A binder for the FaeA/PapI family transcriptional regulator of Aeromonas hydrophila faced a mixed chemical problem. The site, built from helices and neighboring loops, combined uncharged side chains with acidic and basic ones. Covering nonpolar surface is generally favorable, but stripping water from a polar group is costly unless the binder supplies a new partner for it.

Target sequence: MTTTKQQRTRCSCMRRDIVAFLATCPAPATTAEVGKALNISVYSARYQLRCLALAGVVQELNRGKGAKIRWTVCRD

Starting nanobody (VHH) sequence: QVQLVESGGGLVQAGGSLRLSCAASGFTSSSTSVAWYRQAPGKEREWVAAILGPGNYTKYADSVKGRFTISRDNAKNTVYLQMNSLKPEDTAVYYCYVYYGKEYWGQGTQVTVSA

Predicted structure:
């Protein structure tokens, strides 16, 4: 199996799909919602979202103490 | 170039059904997220339903839950909105929406539900 090539291709598509999902949601989404939409684990979703946030593509929203982290697309 | 074309709108009596289509072109993935919005005269555009990501996660506004069903046909690169048990308050122009680098909207299709 060609796992390394498929893994890189899947990660690239995954990040594109995360951005499309966040832009299409009616409100900022939790990490778990991203995982469900992409059919990936919450762990993978968190990793990808943190990478996208470091790249300035998405942003983490803090809604107060104890609230789950929510994500949205950075808009120009 | 990304294009979205809605069709299937029309005039129907309350309690009736319509199926809207959103035919997409200009992007290579049929697994992206697609939403339907609607706008009634004098009101702001409101989100109605979405089919989200390659997992085909569906979400609905509370006002349409149980009556509307979103689905997609990857072979035709088309997303459908099946609208059942229509009410006069469902009267609006319906738009499909994608984000693919930027926002893309269709031209809209009119749905009119008479009492």
């Amino acid at each position: 199996m060609t796992t390394t090539k498929q893994q890189r291709t899947r990660c690239s598509c995954m990040r594109r799909d995360i951005v499309a999902f966040l832009a299409t949601c009616p409100a900022p989404a939790t990490t778990a919602e991203v995982g469900k939409a992409l059919n990936i684990s919450v762990y993978s979703a968190r990793y990808q979202l943190r990478c996208l946030a470091l790249a300035g593509v998405v942003q983490e929203l803090n809604r107060g103490k104890g609230a789950k982290i929510r994500w949205t697309v950075c808009r120009d | 170039q990304v294009q979205l074309v809605e069709s299937g709108g029309g005039l129907v009596q309350a309690g009736g059904s319509l199926r809207l289509s959103c035919a997409a072109s200009g992007f290579t993935s049929s697994s992206t997220s697609v939403a339907w919005y609607r706008q009634a005269p004098g009101k702001e555009r409101e989100w109605v339903a979405a089919i989200l990501g390659p997992g085909n996660y569906t979400k609905y506004a509370d006002s349409v839950k149980g009556r509307f069903t979103i689905s997609r046909d990857n072979a035709k690169n088309t997303v459908y909105l099946q609208m059942n048990s229509l009410k006069p308050e469902d009267t609006a122009v319906y738009y499909c929406y994608v984000y693919y680098g930027k926002e893309y909207w269709g031209q809209g299709t009119q749905v009119t539900v008479s009492a």

Every structure and binding effect described here was predicted by computation, and none was measured. Residues are numbered sequentially along each chain, without an antibody numbering scheme.

In the starting model, binder residues S33 (CDR1), L52 (CDR2) and Y97 (CDR3) converged on target T24. The binder's framework residue W47 lay against target P26, while its Y99 covered target V19 and A23. Each variant was made from, and compared with, the best design so far, called the baseline.

## Variant 1: S33A

Swapping serine for alanine in CDR1, S33A, gave a variant expected to be a weaker binder. The serine had rested against target T24. Its hydroxyl may have mattered there, but the variant could not be placed reliably on the target, so its contacts offered no explanation. The starting design remained the baseline.

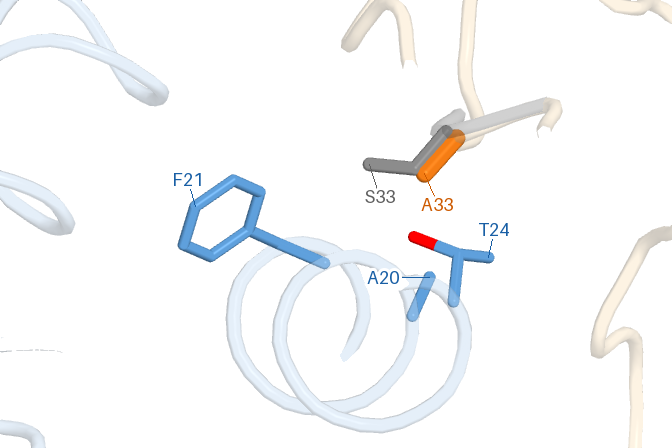
S33A near target A20, F21 and T24, with the old side chain in gray, the new one in orange and target residues in blue. Throughout, dashed lines are the polar contacts of just the one model drawn; the description keeps to bonds found in a majority of the models.

## Variant 2: S31G/S33A

The CDR1 pair S31G/S33A was also expected to be a weaker binder. Binder S31 had only grazed target D17, and again no trustworthy arrangement of the complex emerged. Adding a flexible glycine did not rescue the alanine swap, and both were dropped.

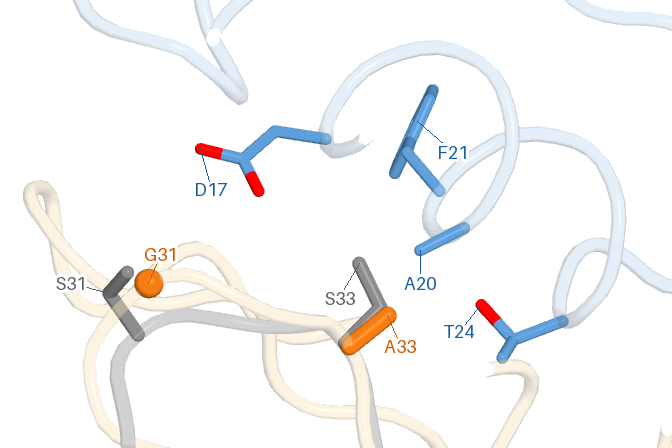
S31G/S33A with target D17, A20, F21 and T24.

## Variant 3: S29E/Y97T

With S29E in CDR1 and Y97T in CDR3, expected binding was about unchanged. Binder S29 had lacked a steady partner, whereas E29 formed a salt bridge with target R16, and binder T32 gained contact with target D17. The short T97, however, lost the tyrosine's contact with target T24. A gain may have offset a loss, although neither swap was tested alone. Neither was kept.

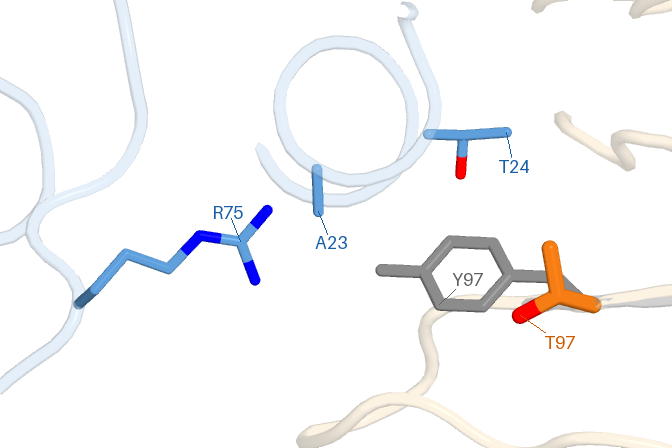
Y97T with target A23, T24 and R75.

## Variant 4: L52S

The CDR2 swap L52S produced what was expected to be a much stronger binder. Leucine had lain across target F21, T24 and C25. Serine instead sat against target A37 and hydrogen-bonded to its backbone.

The surrounding contacts shifted as well. Binder S33 reached target F21, binder A35 met target T24, and binder N56 bonded to the backbone of target K36. In exchange, binder G55 lost its backbone hydrogen bond with target A37, and binder Y57 lost contact with target K36. Leucine's bulk had probably held the surfaces in a poorer fit, whereas a small polar residue let them settle and satisfied a backbone group. This variant became the baseline.

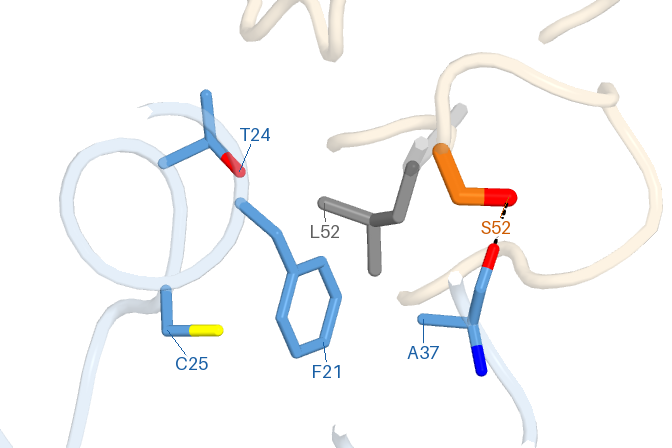
L52S with target F21, T24, C25 and A37.

## Variant 5: P54Y/Y97S

Combining P54Y in CDR2 with Y97S in CDR3 was expected to make a much weaker binder. Y54 kept proline's contact with target L38 and added target N39. However, S97 gave up the tyrosine's hold on target A23 and T24, and binder S52 lost its hydrogen bond to target A37. Either swap could have contributed, and both were discarded.

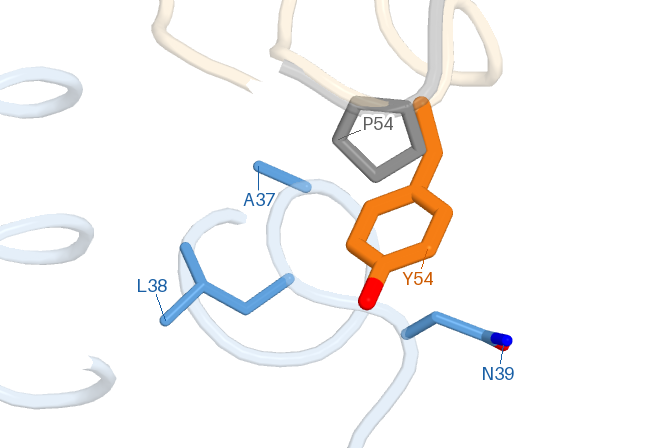
P54Y with target A37, L38 and N39.

## Variant 6: Y97N

On its own, Y97N was expected to give a far weaker binder. The aromatic ring had covered target A23 and T24, but asparagine scarcely reached the latter. This isolated swap suggested that the baseline relied on a broad ring lying over those small side chains, a role for which a short amide was poorly suited. Y97 stayed.

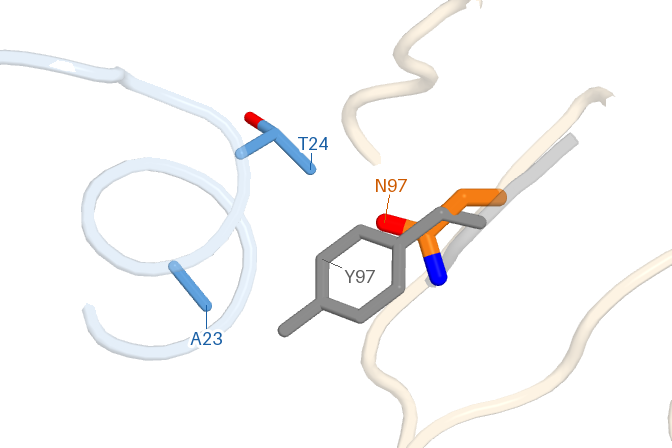
Y97N with target A23 and T24.

## Variant 7: Y100W

Enlarging a CDR3 ring through Y100W left predicted binding about the same. Tryptophan preserved the contact with target R16 and extended to target A20, while binder Y57 regained target K36. The extra contact brought no evident benefit, and the baseline stood.

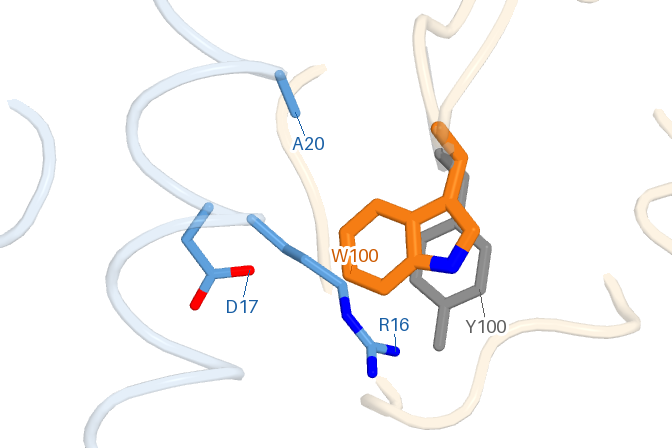
Y100W with target R16, D17 and A20.

## Variant 8: Y57F/Y100D

The variant carrying Y57F in CDR2 and Y100D in CDR3 was expected to bind about as well as the baseline. F57 retained target F21 and A37 and added target E33 and K36. D100 made only glancing contact with target R16, despite their opposite charges. Unless the effects cancelled, neither the binder's hydroxyl at 57 nor its ring at 100 was essential. The pair was not adopted.

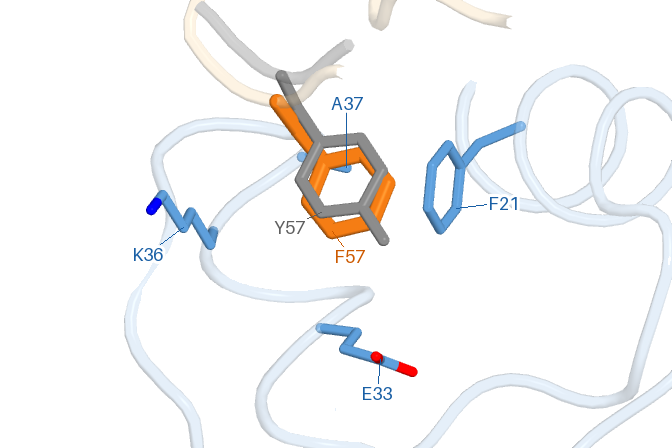
Y57F with target F21, E33, K36 and A37.

## Variant 9: A35D

A much weaker binder was expected from A35D, at the end of CDR1. Alanine's methyl group had fitted against target T24. The variant yielded no dependable model of the complex, so the cause remained uncertain, but a larger, charged group would plausibly be hard to bury there. Alanine was retained.

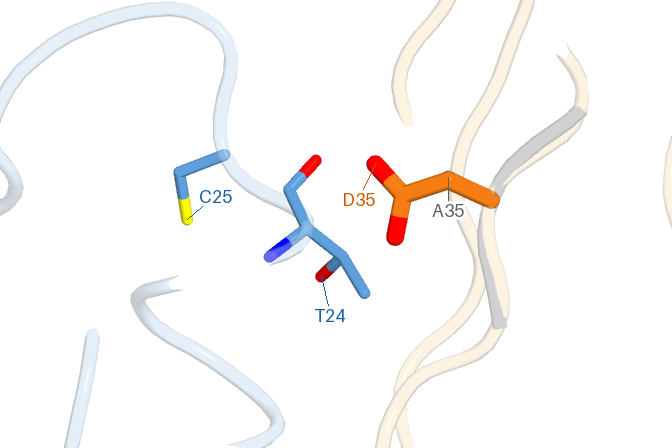
A35D laid onto the earlier design's pose, with target T24 and C25.

## Variant 10: Y97A/Y100M

Replacing two CDR3 tyrosines, Y97A/Y100M, gave a variant expected to be a far weaker binder. A97 no longer held target A23 and T24, and M100 only brushed target R16, although binder Y57 picked up target K36. Earlier results made the missing ring at 97 the likelier cause, but this pair could not establish that. It was set aside.

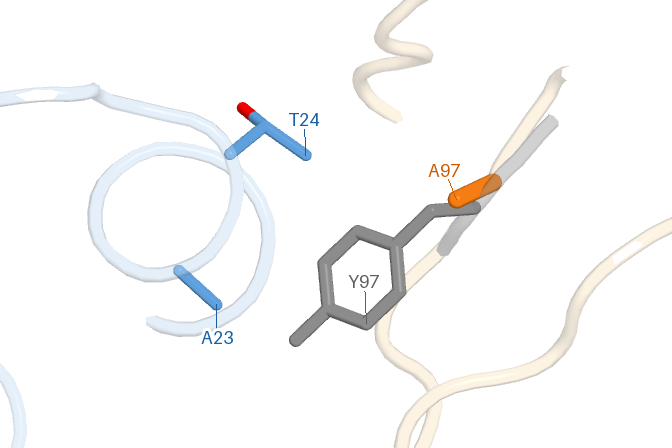
Y97A with target A23 and T24.

## Variant 11: S33T

S33T added a single methyl group to CDR1 and was expected to make a much weaker binder. Threonine touched target F21 and T24 just as serine had, and binder Y57 gained target K36. The losses lay nearby: binder A35 parted from target T24, and binder W47 lost a hydrogen bond to that residue's backbone. The branched side chain may have wedged this closely fitted region apart. Serine was kept.

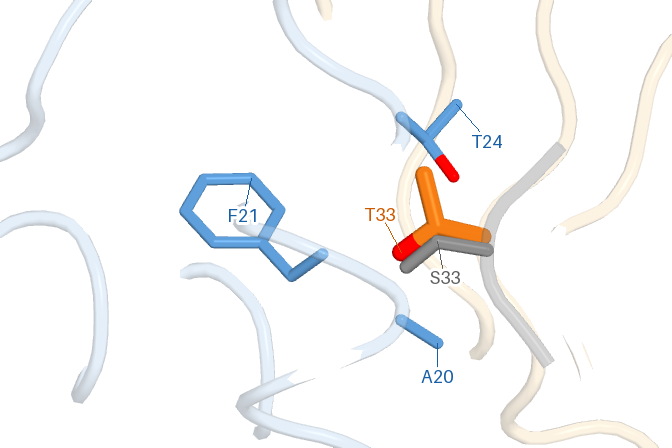
S33T with target A20, F21 and T24.

## Variant 12: S52P

With S52P in CDR2, the nanobody was expected to be a weaker binder. Proline contacted target F21 and A37 but had no hydroxyl to bond with the latter's backbone. The hydrogen bond from binder N56 to target K36 also vanished, though binder Y57 now touched that lysine. Compactness alone apparently could not replace serine, which stayed.

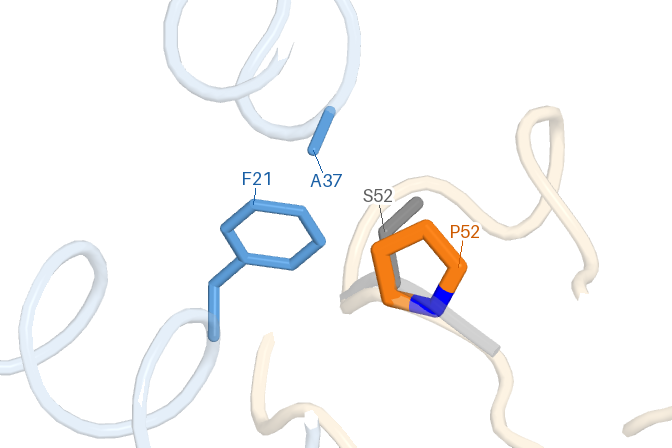
S52P with target F21 and A37.

## Variant 13: T28A/S30D

The CDR1 swaps T28A/S30D made no appreciable difference to expected binding. Binder position 28 skimmed target R16 before and after, and position 30 had no lasting partner as either serine or aspartate. An added negative charge that formed no salt bridge seemed to offer little, and the baseline was unchanged.

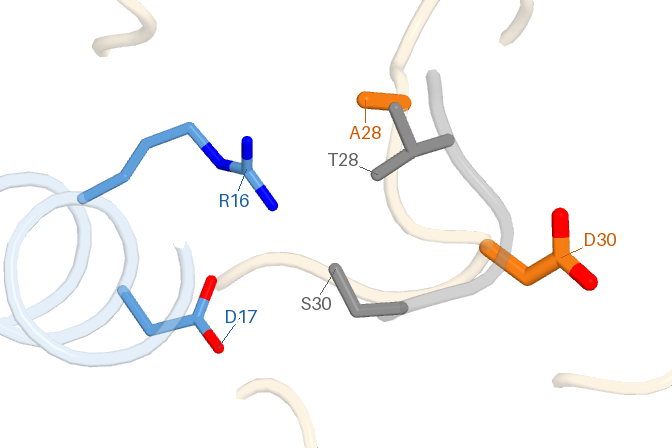
T28A/S30D with target R16 and D17.

## Variant 14: S31Y/S52Y

Introducing tyrosines into CDR1 and CDR2, S31Y/S52Y, was expected to yield a weaker binder. Y31 found no steady partner, where serine had grazed target D17. Y52 left target A37 for target F21, T24 and C25, the surface leucine had once occupied, and hydrogen-bonded to the T24 backbone. Binder S33 shifted from target F21 to A20, and binder N56 lost its bond to target K36. Neither swap was carried forward.

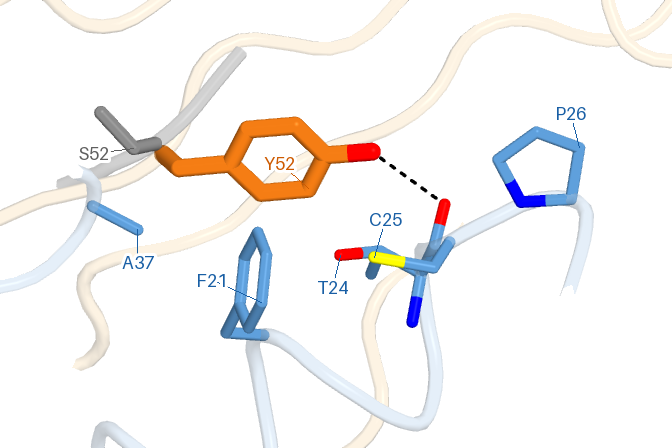
S52Y from the paired swap, with target F21, T24, C25, P26 and A37.

## Variant 15: S52Y

S52Y alone was expected to be a much weaker binder. Tyrosine made the same contacts as in the pair, and binder Y57 gained target K36. Again binder S33 lost target F21, and binder N56 lost its backbone hydrogen bond. Bulk at 52 thus appeared to disrupt its neighbors, even when it brought a hydrogen bond of its own. The contacts did not clearly explain the milder result with S31Y. The baseline held.

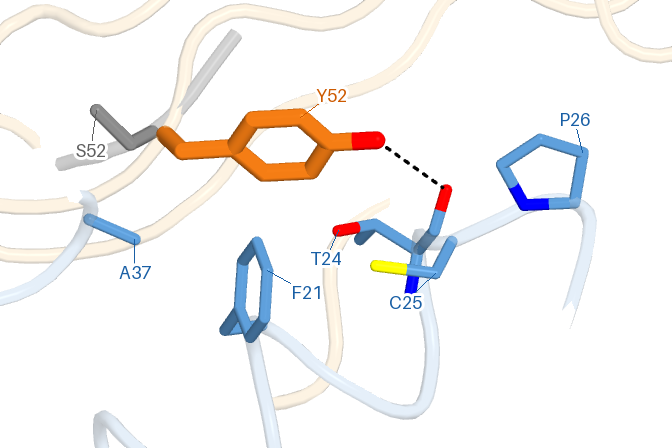
S52Y with target F21, T24, C25, P26 and A37.

## Variant 16: S33A/V34M

The adjacent CDR1 swaps S33A/V34M were expected to make a weaker binder. A33 kept target F21 but lost target T24, which binder position 34 hardly reached as either valine or methionine. This agreed with the earlier preference for serine at 33, though a contribution from methionine could not be excluded. Both swaps were dropped.

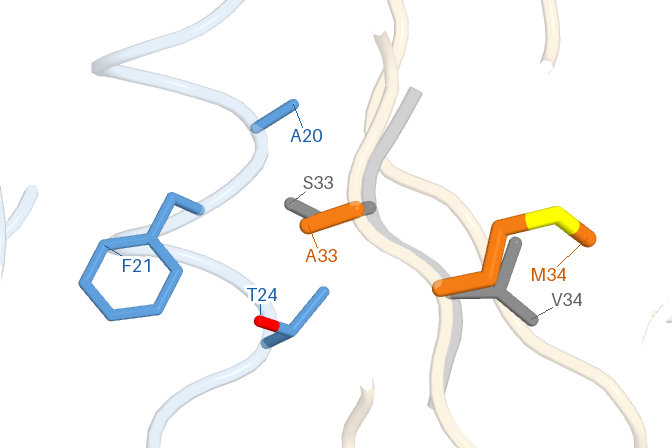
S33A/V34M with target A20, F21 and T24.

## Variant 17: A50D

For A50D in CDR2, the expectation was a far weaker binder. Alanine had made only marginal contact with target T24, and the variant could not be positioned with confidence. As at binder position 35, there may have been too little room or water for a carboxylate. A light contact did not mean that a position was free to change, and alanine stayed.

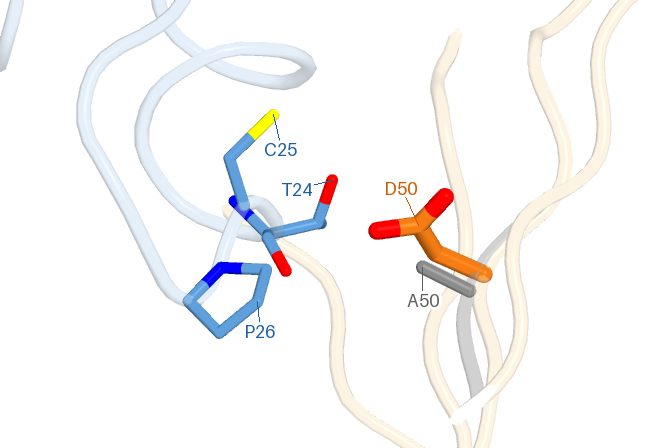
A50D with target T24, C25 and P26.

## Variant 18: Y100R/E103D

The CDR3 pair Y100R/E103D was expected to be a stronger binder. Like tyrosine, R100 lay against target R16. This put two positive charges close together, but R100 also formed a salt bridge with target D17. Binder E103 had lacked a steady partner, whereas the shorter D103 paired with target R75. Binder Y97 gained a hydrogen bond to that same arginine, while binder P54 lost target L38.

The new polar interactions probably outweighed the repulsion and the lost contact, although neither swap could be credited separately. Both entered the baseline.

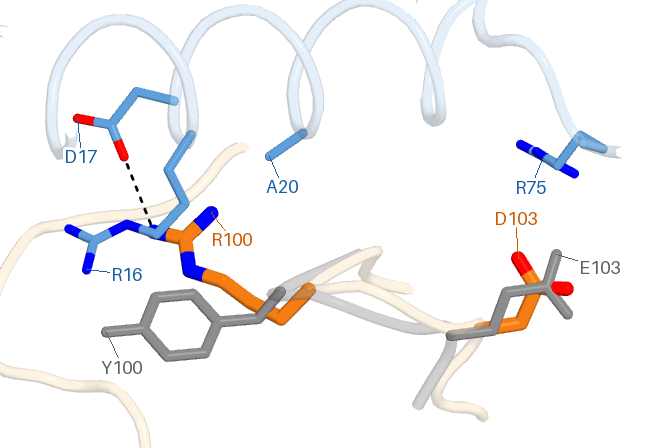
Y100R/E103D with target R16, D17, A20 and R75.

## Variant 19: Y97W

On this baseline, Y97W was expected to give a weaker binder. Tryptophan still covered target A23 and T24 but lacked tyrosine's hydrogen bond to target R75. Binder S33 also lost target T24, while binder P54 and Y99 gained target L38 and R75, respectively. Tyrosine's size and hydroxyl seemed to suit the position better than a larger ring, and it was retained.

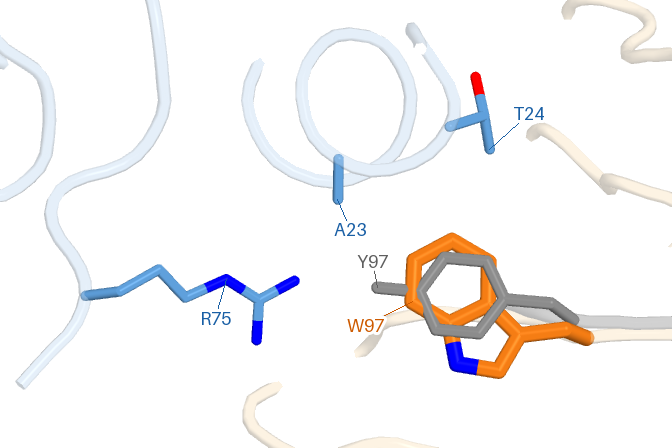
Y97W with target A23, T24 and R75.

## The resulting design

The best design carried L52S/Y100R/E103D. It was expected to be a much stronger binder than the starting nanobody, and its interface was modelled with confidence.

Final sequence: QVQLVESGGGLVQAGGSLRLSCAASGFTSSSTSVAWYRQAPGKEREWVAAISGPGNYTKYADSVKGRFTISRDNAKNTVYLQMNSLKPEDTAVYYCYVYRGKDYWGQGTQVTVSA

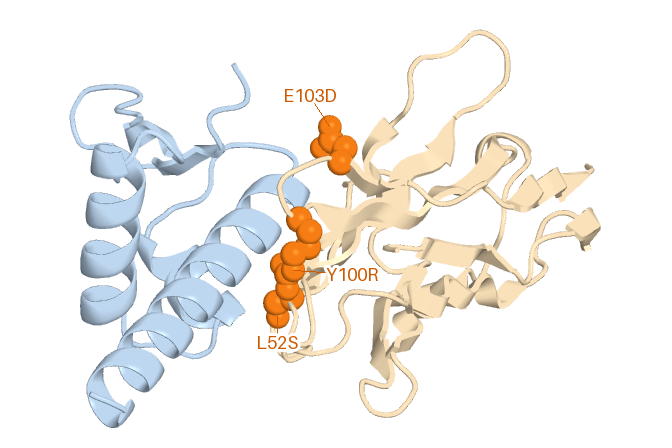
The whole final complex, with the target in pale blue, the binder in pale orange and the L52S/Y100R/E103D side chains as orange spheres.

## What this target wanted from a binder

The predictions favored a close fit around target F21, A23 and T24, made by small binder residues, S33 and A35, together with the ring of Y97. Serine was preferred at binder position 52, where it bonded to the backbone of target A37. Binder N56 and W47 supplied further hydrogen bonds to the target backbone, and binder Y57 and Y99 added aromatic cover, though none of these four was tested alone. In CDR3, the favored design matched charges, pairing binder R100 with target D17 and binder D103 with target R75, a benefit seen only as a combination.

The predictions disfavored leucine, tyrosine or proline at binder position 52, alanine or threonine at 33, and aspartate at 35 or 50. Once S52 was in place, every variant that shortened or enlarged Y97 also fared worse. Overall, they favored keeping added bulk and charge away from target T24, and placing charged side chains where they could reach a specific opposite charge.